Designing a minibinder against tetratricopeptide repeat protein 9C

How does a small helical protein hold on to a surface where oily and charged side chains lie side by side? This site on tetratricopeptide repeat protein 9C mixes leucines, valines and tyrosines with arginines and glutamates. A binder has to cover the nonpolar patches while leaving each charge either a partner or access to water.

The target sequence is: MEKRLQEAQLYKEEGNQRYREGKYRDAVTCLLQMEPVNYERVREYSQKVLERQPDNAKALYRAGVAFFHLQDYDQARYYLLAAVNRQPKDANVRRYLQLTQSELNSYHRKEKQLYLGMFG

The starting binder, 72 residues long, is: SFGDQILGLAIEALKAKTPEELEVVLEKAEKLQKEIEAAGDSDAIEFAKELINKVNERINAKIAQLEDDQNN

The predicted pose of the binder on its target:
């Protein structure tokens, strides 16, 4: 009985946590969608900064992120690798590099499946 | 809580009208992100990391976008 009550309390606490997380995620998503970002503009400006400051870590990061959202994952990887060289411990750079690699891996897997399907 | 702080920063970022104001918000977001990273790896902390990353990314994009507007 006591063990079952403790298990029920832990389940309730996990449920409350997931509910709050959902509310925070919805609120942040709603706020960010009120002013959508033009990533072509972000790419253009970031590259202008890099013409003058080729090693600017924030501009490298911002260019990489812009290319990622524009679905140019090869260019995203190029800029994000340059960014990680400047800020190797930056969690945002590492997160986007991981996301970009995942998209590139997914693309290559689908390309392989298409190729194999041509022979099957 | 981290959730409240992240939501507050998202609101600050929405209200900011200049790259200078957004840089202040970005500094706060980067500081909070480091606090979250230092807090461990529990599921609650991993959720907070994901959420602050989204806010941080958007602030960076808005700064670049607004600076482009000012230079054109």
């Amino acid at each position: 009985m006591e063990k079952r009550l403790q298990e029920a309390q832990l389940y309730k606490e996990e449920g409350n946590q997931r509910y709050r997380e959902g509310k925070y995620r919805d609120a942040v998503t709603c706020l960010l969608q009120m002013e959508p970002v033009n990533y072509e503009r972000v790419r253009e400006y970031s590259q202008k900064v890099l013409e003058r400051q080729p090693d600017n870590a924030k501009a490298l990061y911002r260019a990489g992120v812009a290319f990622f959202h524009l679905q140019d994952y090869d260019q995203a990887r190029y800029y994000l690798l340059a960014a990680v060289n400047r800020q190797p411990k930056d969690a945002n750079v590492r997160r986007y590099l991981q996301l970009t690699q995942s998209e590139l891996n997914s693309y290559h897997r689908k390309e392989k499946q298409l190729y194999l399907g041509m022979f099957g | 809580s981290f959730g409240d702080q992240i939501l507050g920063l998202a609101i600050e970022a929405l209200k900011a009208k200049t790259p200078e104001e957004l840089e202040v918000v970005l500094e706060k977001a980067e500081k909070l992100q480091k606090e979250i990273e230092a807090a461990g790896d529990s599921d609650a902390i991993e959720f907070a990391k994901e959420l602050i990353n989204k806010v941080n990314e958007r602030i960076n994009a808005k700064i670049a976008q607004l600076e482009d507007d000012q230079n054109n």

The binder's third helix supplies most of the interface, with help from the first and second. Each design is compared with the baseline, meaning the best design so far. All the structures and binding effects here come from computation, and none has been measured.

What happens if we change aspartate 68 to proline, late in the binder's third helix? The design scores far below the start, which remains the baseline. Asp68 forms salt bridges with the target's Arg41 and Lys48 and rests against its Tyr45. With proline, the binder cannot be placed reliably. Proline removes the charge and lacks the backbone hydrogen a helix needs, so either loss could contribute.

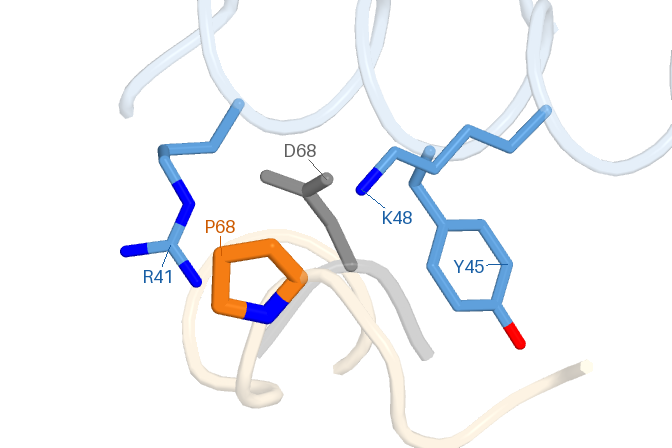
Aspartate 68 to proline, with the old side chain in gray, the new one in orange, and target Arg41, Tyr45 and Lys48 in blue. The close-ups each come from a single predicted structure, whose polar contacts are dashed; only those that persist from model to model count as bonds in the text.

What about arginine 58 to histidine, midway along the same helix? Predicted affinity is higher, and this becomes the baseline. Arg58 lies against the target's Leu32 and Val37 and hydrogen-bonds to the Leu32 backbone. His58 still touches Leu32 but bonds to the backbone of target Glu35, while binder Gln65 settles against target Asn38. The compact ring may fit better where the target's helix gives way to a loop.

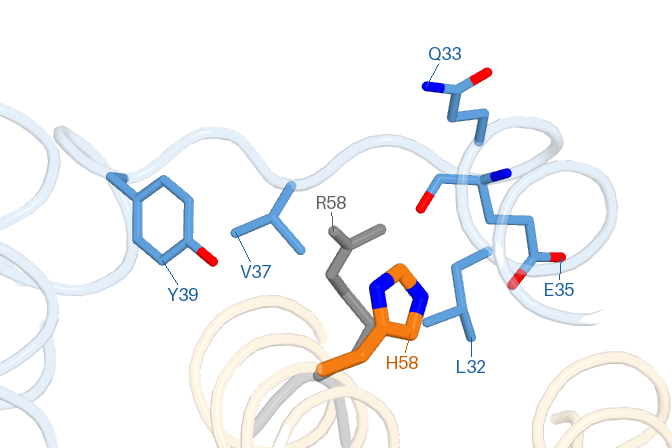
Arginine 58 to histidine, beside target Leu32, Glu35 and Val37.

Does changing asparagine 71 to valine, near the binder's end, matter? The design scores about level with the baseline and is not kept. A hydrogen bond to target Tyr45 gives way to a glancing touch, suggesting that this bond contributes little.

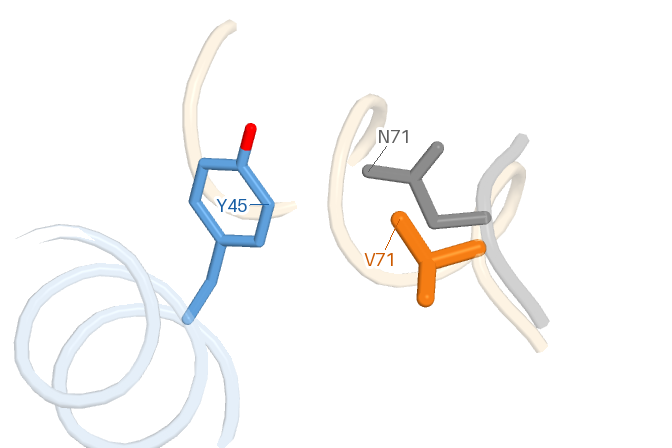
Asparagine 71 to valine, beside target Tyr45.

What if we combine aspartate 68 to phenylalanine with aspartate 69 to glutamate? The modelled interface improves, and both mutations join the baseline. Phe68 gives up the aspartate's salt bridges and lies across the target's Arg41, Glu44 and Tyr45, removing a negative charge from beside Glu44. Binder position 69 loses its salt bridge to Arg41. Broader packing and less repulsion plausibly outweigh these losses, although neither mutation is tested alone.

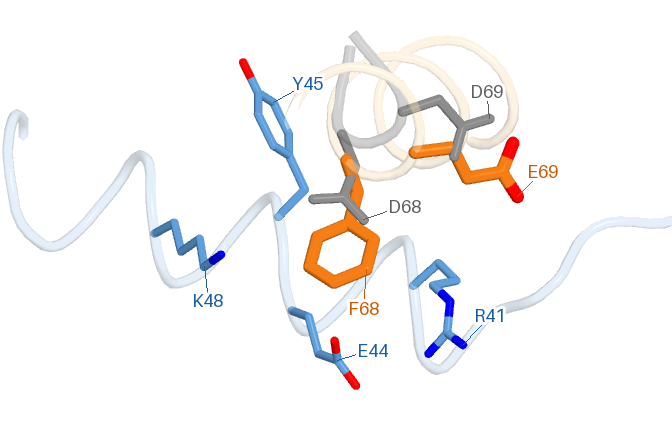
Aspartate 68 to phenylalanine and aspartate 69 to glutamate, with target Arg41, Glu44, Tyr45 and Lys48.

How does asparagine 56 to isoleucine fare in the third helix? Predicted affinity is essentially unchanged, so Asn56 stays. Either side chain only grazes target Asn92 here, which probably leaves the isoleucine little surface to bury.

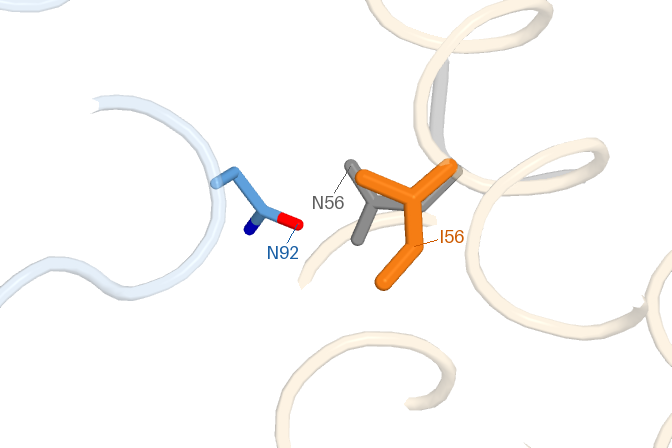
Asparagine 56 to isoleucine, near target Asn92.

Turning to the first helix, what does leucine 7 to tyrosine do? The modelled interface deteriorates, and Leu7 is retained. The leucine sits against target Ala27, whereas the tyrosine also reaches Asp26 and Cys30. The binder shifts, gaining salt bridges elsewhere but losing contacts that include its Asp4 hydrogen bond to target Tyr24. The ring seems too large for the original seating.

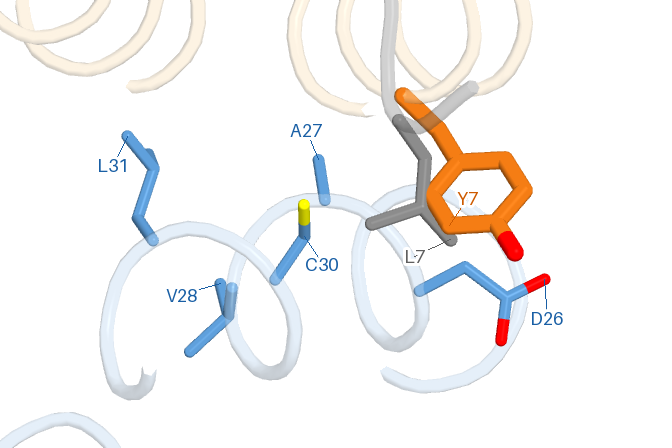
Leucine 7 to tyrosine, with target Asp26, Ala27 and Cys30.

What would you expect from histidine 58 to glutamate together with glutamate 67 to leucine? Predicted affinity is far lower, and neither is kept. Glu58 still touches target Leu32 but loses the bond to the Glu35 backbone, while Leu67 rests on target Tyr45 as the glutamate did. A charged glutamate cannot donate a hydrogen bond to a backbone carbonyl and may repel Glu35. That makes position 58 the likelier cause, though the pair leaves this unproven.

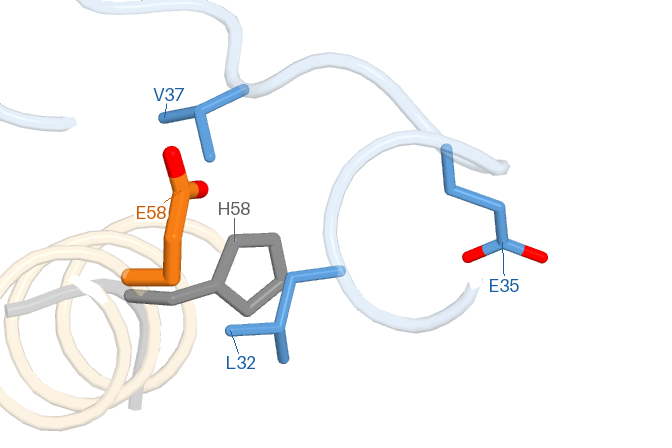
Histidine 58 to glutamate, with target Leu32, Glu35 and Val37.

And leucine 14 to arginine, in the first helix? This design scores below the baseline and is set aside. Leu14 lies against the target's Met34 and Glu35, but Arg14 keeps only Met34 and forms no salt bridge with the glutamate. Binder Lys62 also loses touch with target Val37. The new charge apparently earns nothing to replace the lost packing.

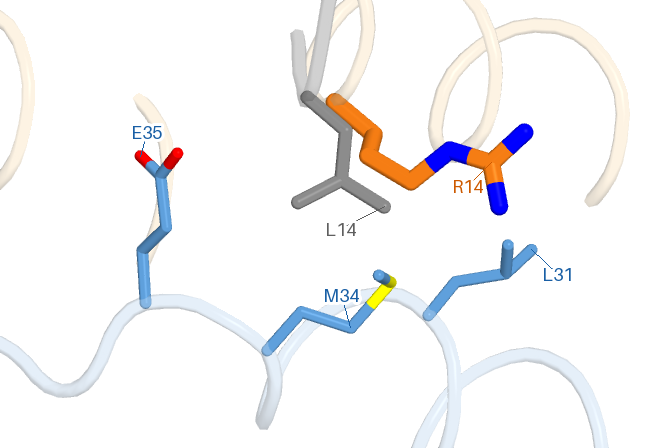
Leucine 14 to arginine, beside target Leu31, Met34 and Glu35.

What if leucine 14 to histidine comes with alanine 61 to arginine? The modelled interface deteriorates sharply, so the baseline stands. His14 adds contact with target Leu31 and a hydrogen bond to Glu35. In the third helix, Arg61 keeps the alanine's contacts with target Val37 and Tyr39, bonds to Tyr39 and reaches Val65. Yet binder His58 and Asn60 lose hydrogen bonds to target Glu35 and Arg62, respectively. Crowding may be responsible, but we cannot assign it to either mutation.

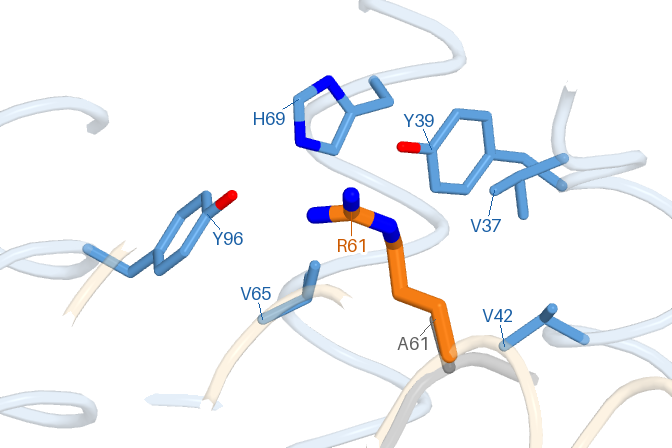
Alanine 61 to arginine, among target Val37, Tyr39, Val65 and Tyr96.

Where does isoleucine 6 to methionine, in the first helix, leave us? Predicted affinity is lower, and Ile6 stays. The isoleucine only brushes target Val28, while the methionine rests on target Tyr24. Far away, binder Gln65 loses contact with target Arg41. These contacts do not clearly explain the result.

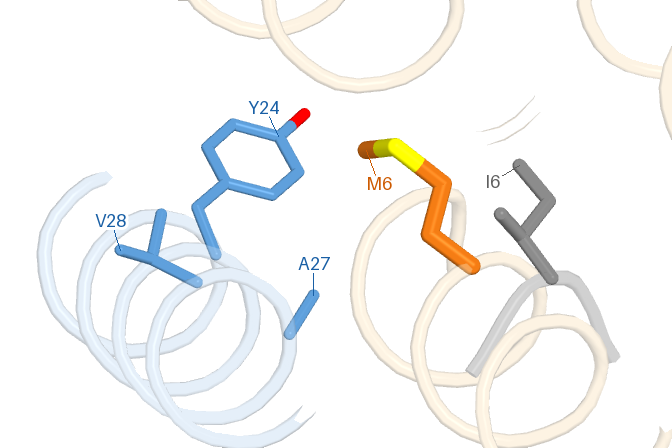
Isoleucine 6 to methionine, near target Tyr24, Ala27 and Val28.

What follows from phenylalanine 68 to tryptophan? The design scores above the baseline and replaces it. Trp68 covers the same target residues, Arg41, Glu44 and Tyr45, and adds a hydrogen bond to Glu44. Tryptophan offers both a broader face and a ring NH, which probably suits a patch that is partly aromatic and partly charged.

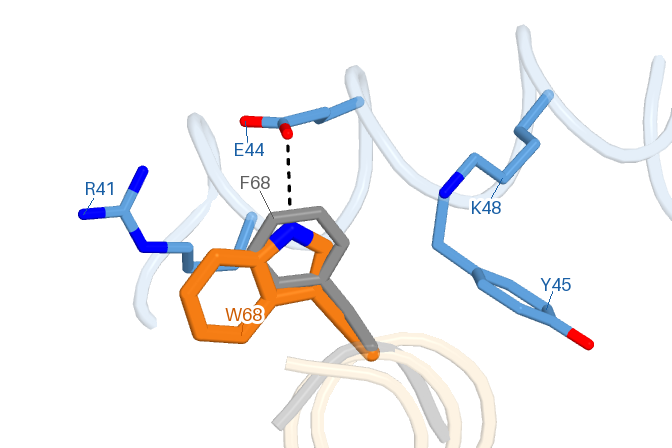
Phenylalanine 68 to tryptophan, with target Arg41, Glu44, Tyr45 and Lys48.

How do leucine 14 to glutamine and alanine 64 to methionine fare together? Predicted affinity hardly moves, and neither is carried forward. Gln14 only skims the target's Met34 and Glu35, and binder His58 loses its bond to the Glu35 backbone. In the third helix, Ala64 touches just target Val42, whereas Met64 also reaches Tyr45, Ser46 and Arg62. A loss and a gain may be cancelling.

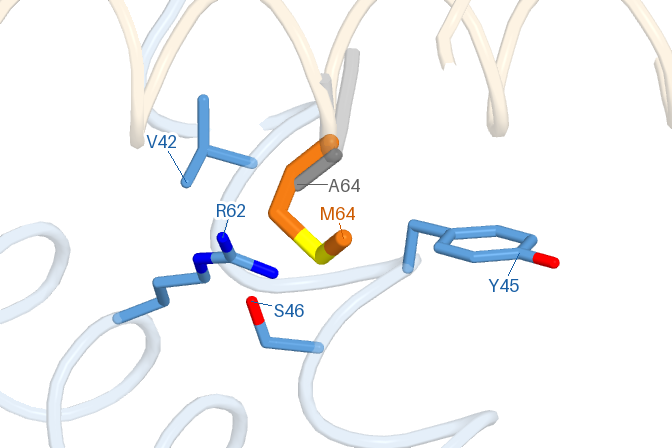
Alanine 64 to methionine, among target Val42, Tyr45, Ser46 and Arg62.

What about serine 1 to valine, at the binder's tip, with lysine 62 to alanine in the third helix? The pair scores below the baseline and is dropped. Ser1 has only a faint contact with target Tyr24 to lose, but Lys62 gives up a salt bridge to target Glu35 and packing against Val37. Neither replacement makes a lasting contact. The lysine looks like the greater loss, though it is not tested separately.

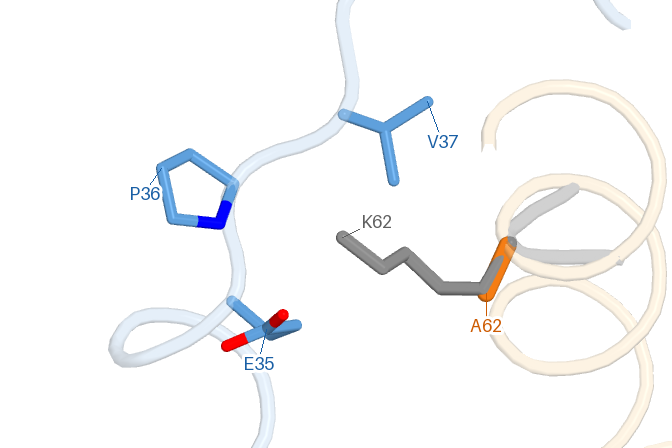
Lysine 62 to alanine, beside target Glu35, Pro36 and Val37.

What does leucine 14 to glutamine do alone? The modelled interface deteriorates, so Leu14 remains. Packing against target Met34 and Glu35 again fades, and binder His58 again loses its hydrogen bond. Leucine's nonpolar surface seems to help seat this region. The comparison also suggests that Met64 compensates for the glutamine when the two come together.

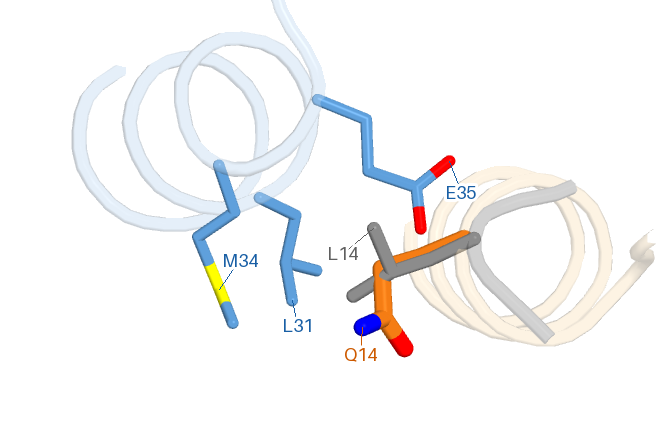
Leucine 14 to glutamine, with target Leu31, Met34 and Glu35.

What happens with valine 55 to isoleucine plus tryptophan 68 to serine, both in the third helix? Predicted affinity is much lower, and the baseline holds. Ile55 presses more closely on target Val28, but Ser68 keeps only target Tyr45, losing Arg41 and Glu44. Polar links to the target's Lys58, Asn92 and Tyr96 also disappear. Removing the large ring is the likelier cause, although Ile55 may share the blame.

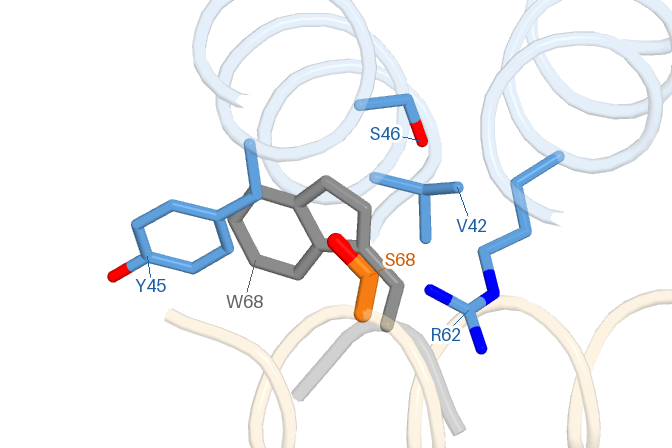
Tryptophan 68 to serine, with the old binder laid onto the new pose, near target Val42, Tyr45, Ser46 and Arg62.

What if we reverse a charge in the third helix, changing glutamate 67 to lysine? The modelled interface improves, and Lys67 is kept. Both side chains lie against target Tyr45. Elsewhere, binder Gln65 gains packing and Glu69 a salt bridge with target Arg41, and binder Asn56 settles against target Asn92. The benefit may therefore be indirect, perhaps through a better charge balance on this acidic stretch of the binder.

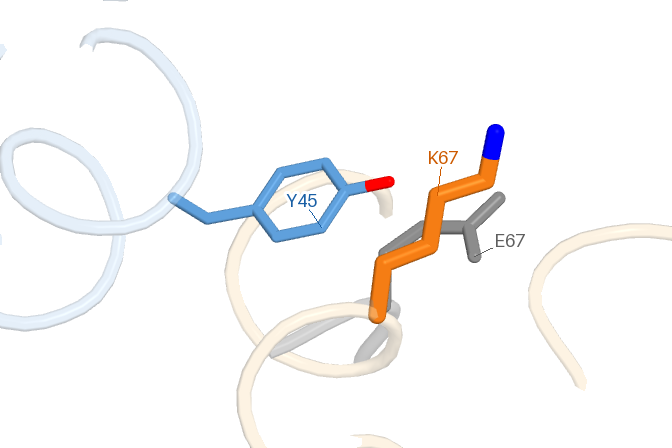
Glutamate 67 to lysine, beside target Tyr45.

This design is the best overall. It differs from the start by His58, Lys67, Trp68 and Glu69, scores far above it, and has a confidently predicted interface.

Its sequence is: SFGDQILGLAIEALKAKTPEELEVVLEKAEKLQKEIEAAGDSDAIEFAKELINKVNEHINAKIAQLKWEQNN

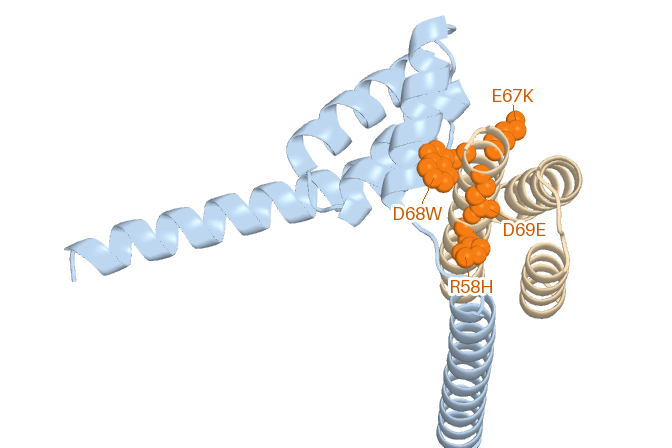
The whole final complex, with the target in pale blue, the binder in pale orange and the side chains that differ from the start as orange spheres.

So what does this target want? Along the binder's third helix, the predictions favor a large aromatic at 68, preferably tryptophan, over target Arg41, Glu44 and Tyr45, with lysine rather than glutamate at 67. Around target Glu35, they favor histidine at 58 for the backbone hydrogen bond, leucine at 14 for packing, and probably lysine at 62 for the salt bridge. Methionine at 64 looks useful but is never tried alone. Binder Phe47 and Leu51 cover target Tyr24, while binder Glu57 and Asn60 bond to target Tyr96 and Arg62, respectively, though no mutation tests these positions.

The predictions disfavor proline at 68, tyrosine at 7, methionine at 6, and arginine or glutamine at 14. Less certainly, because each comes with a second mutation, they also disfavor glutamate at 58, arginine at 61 and serine at 68. Broadly, they favor side chains that add contact while preserving the binder's seating and the hydrogen bonds around them.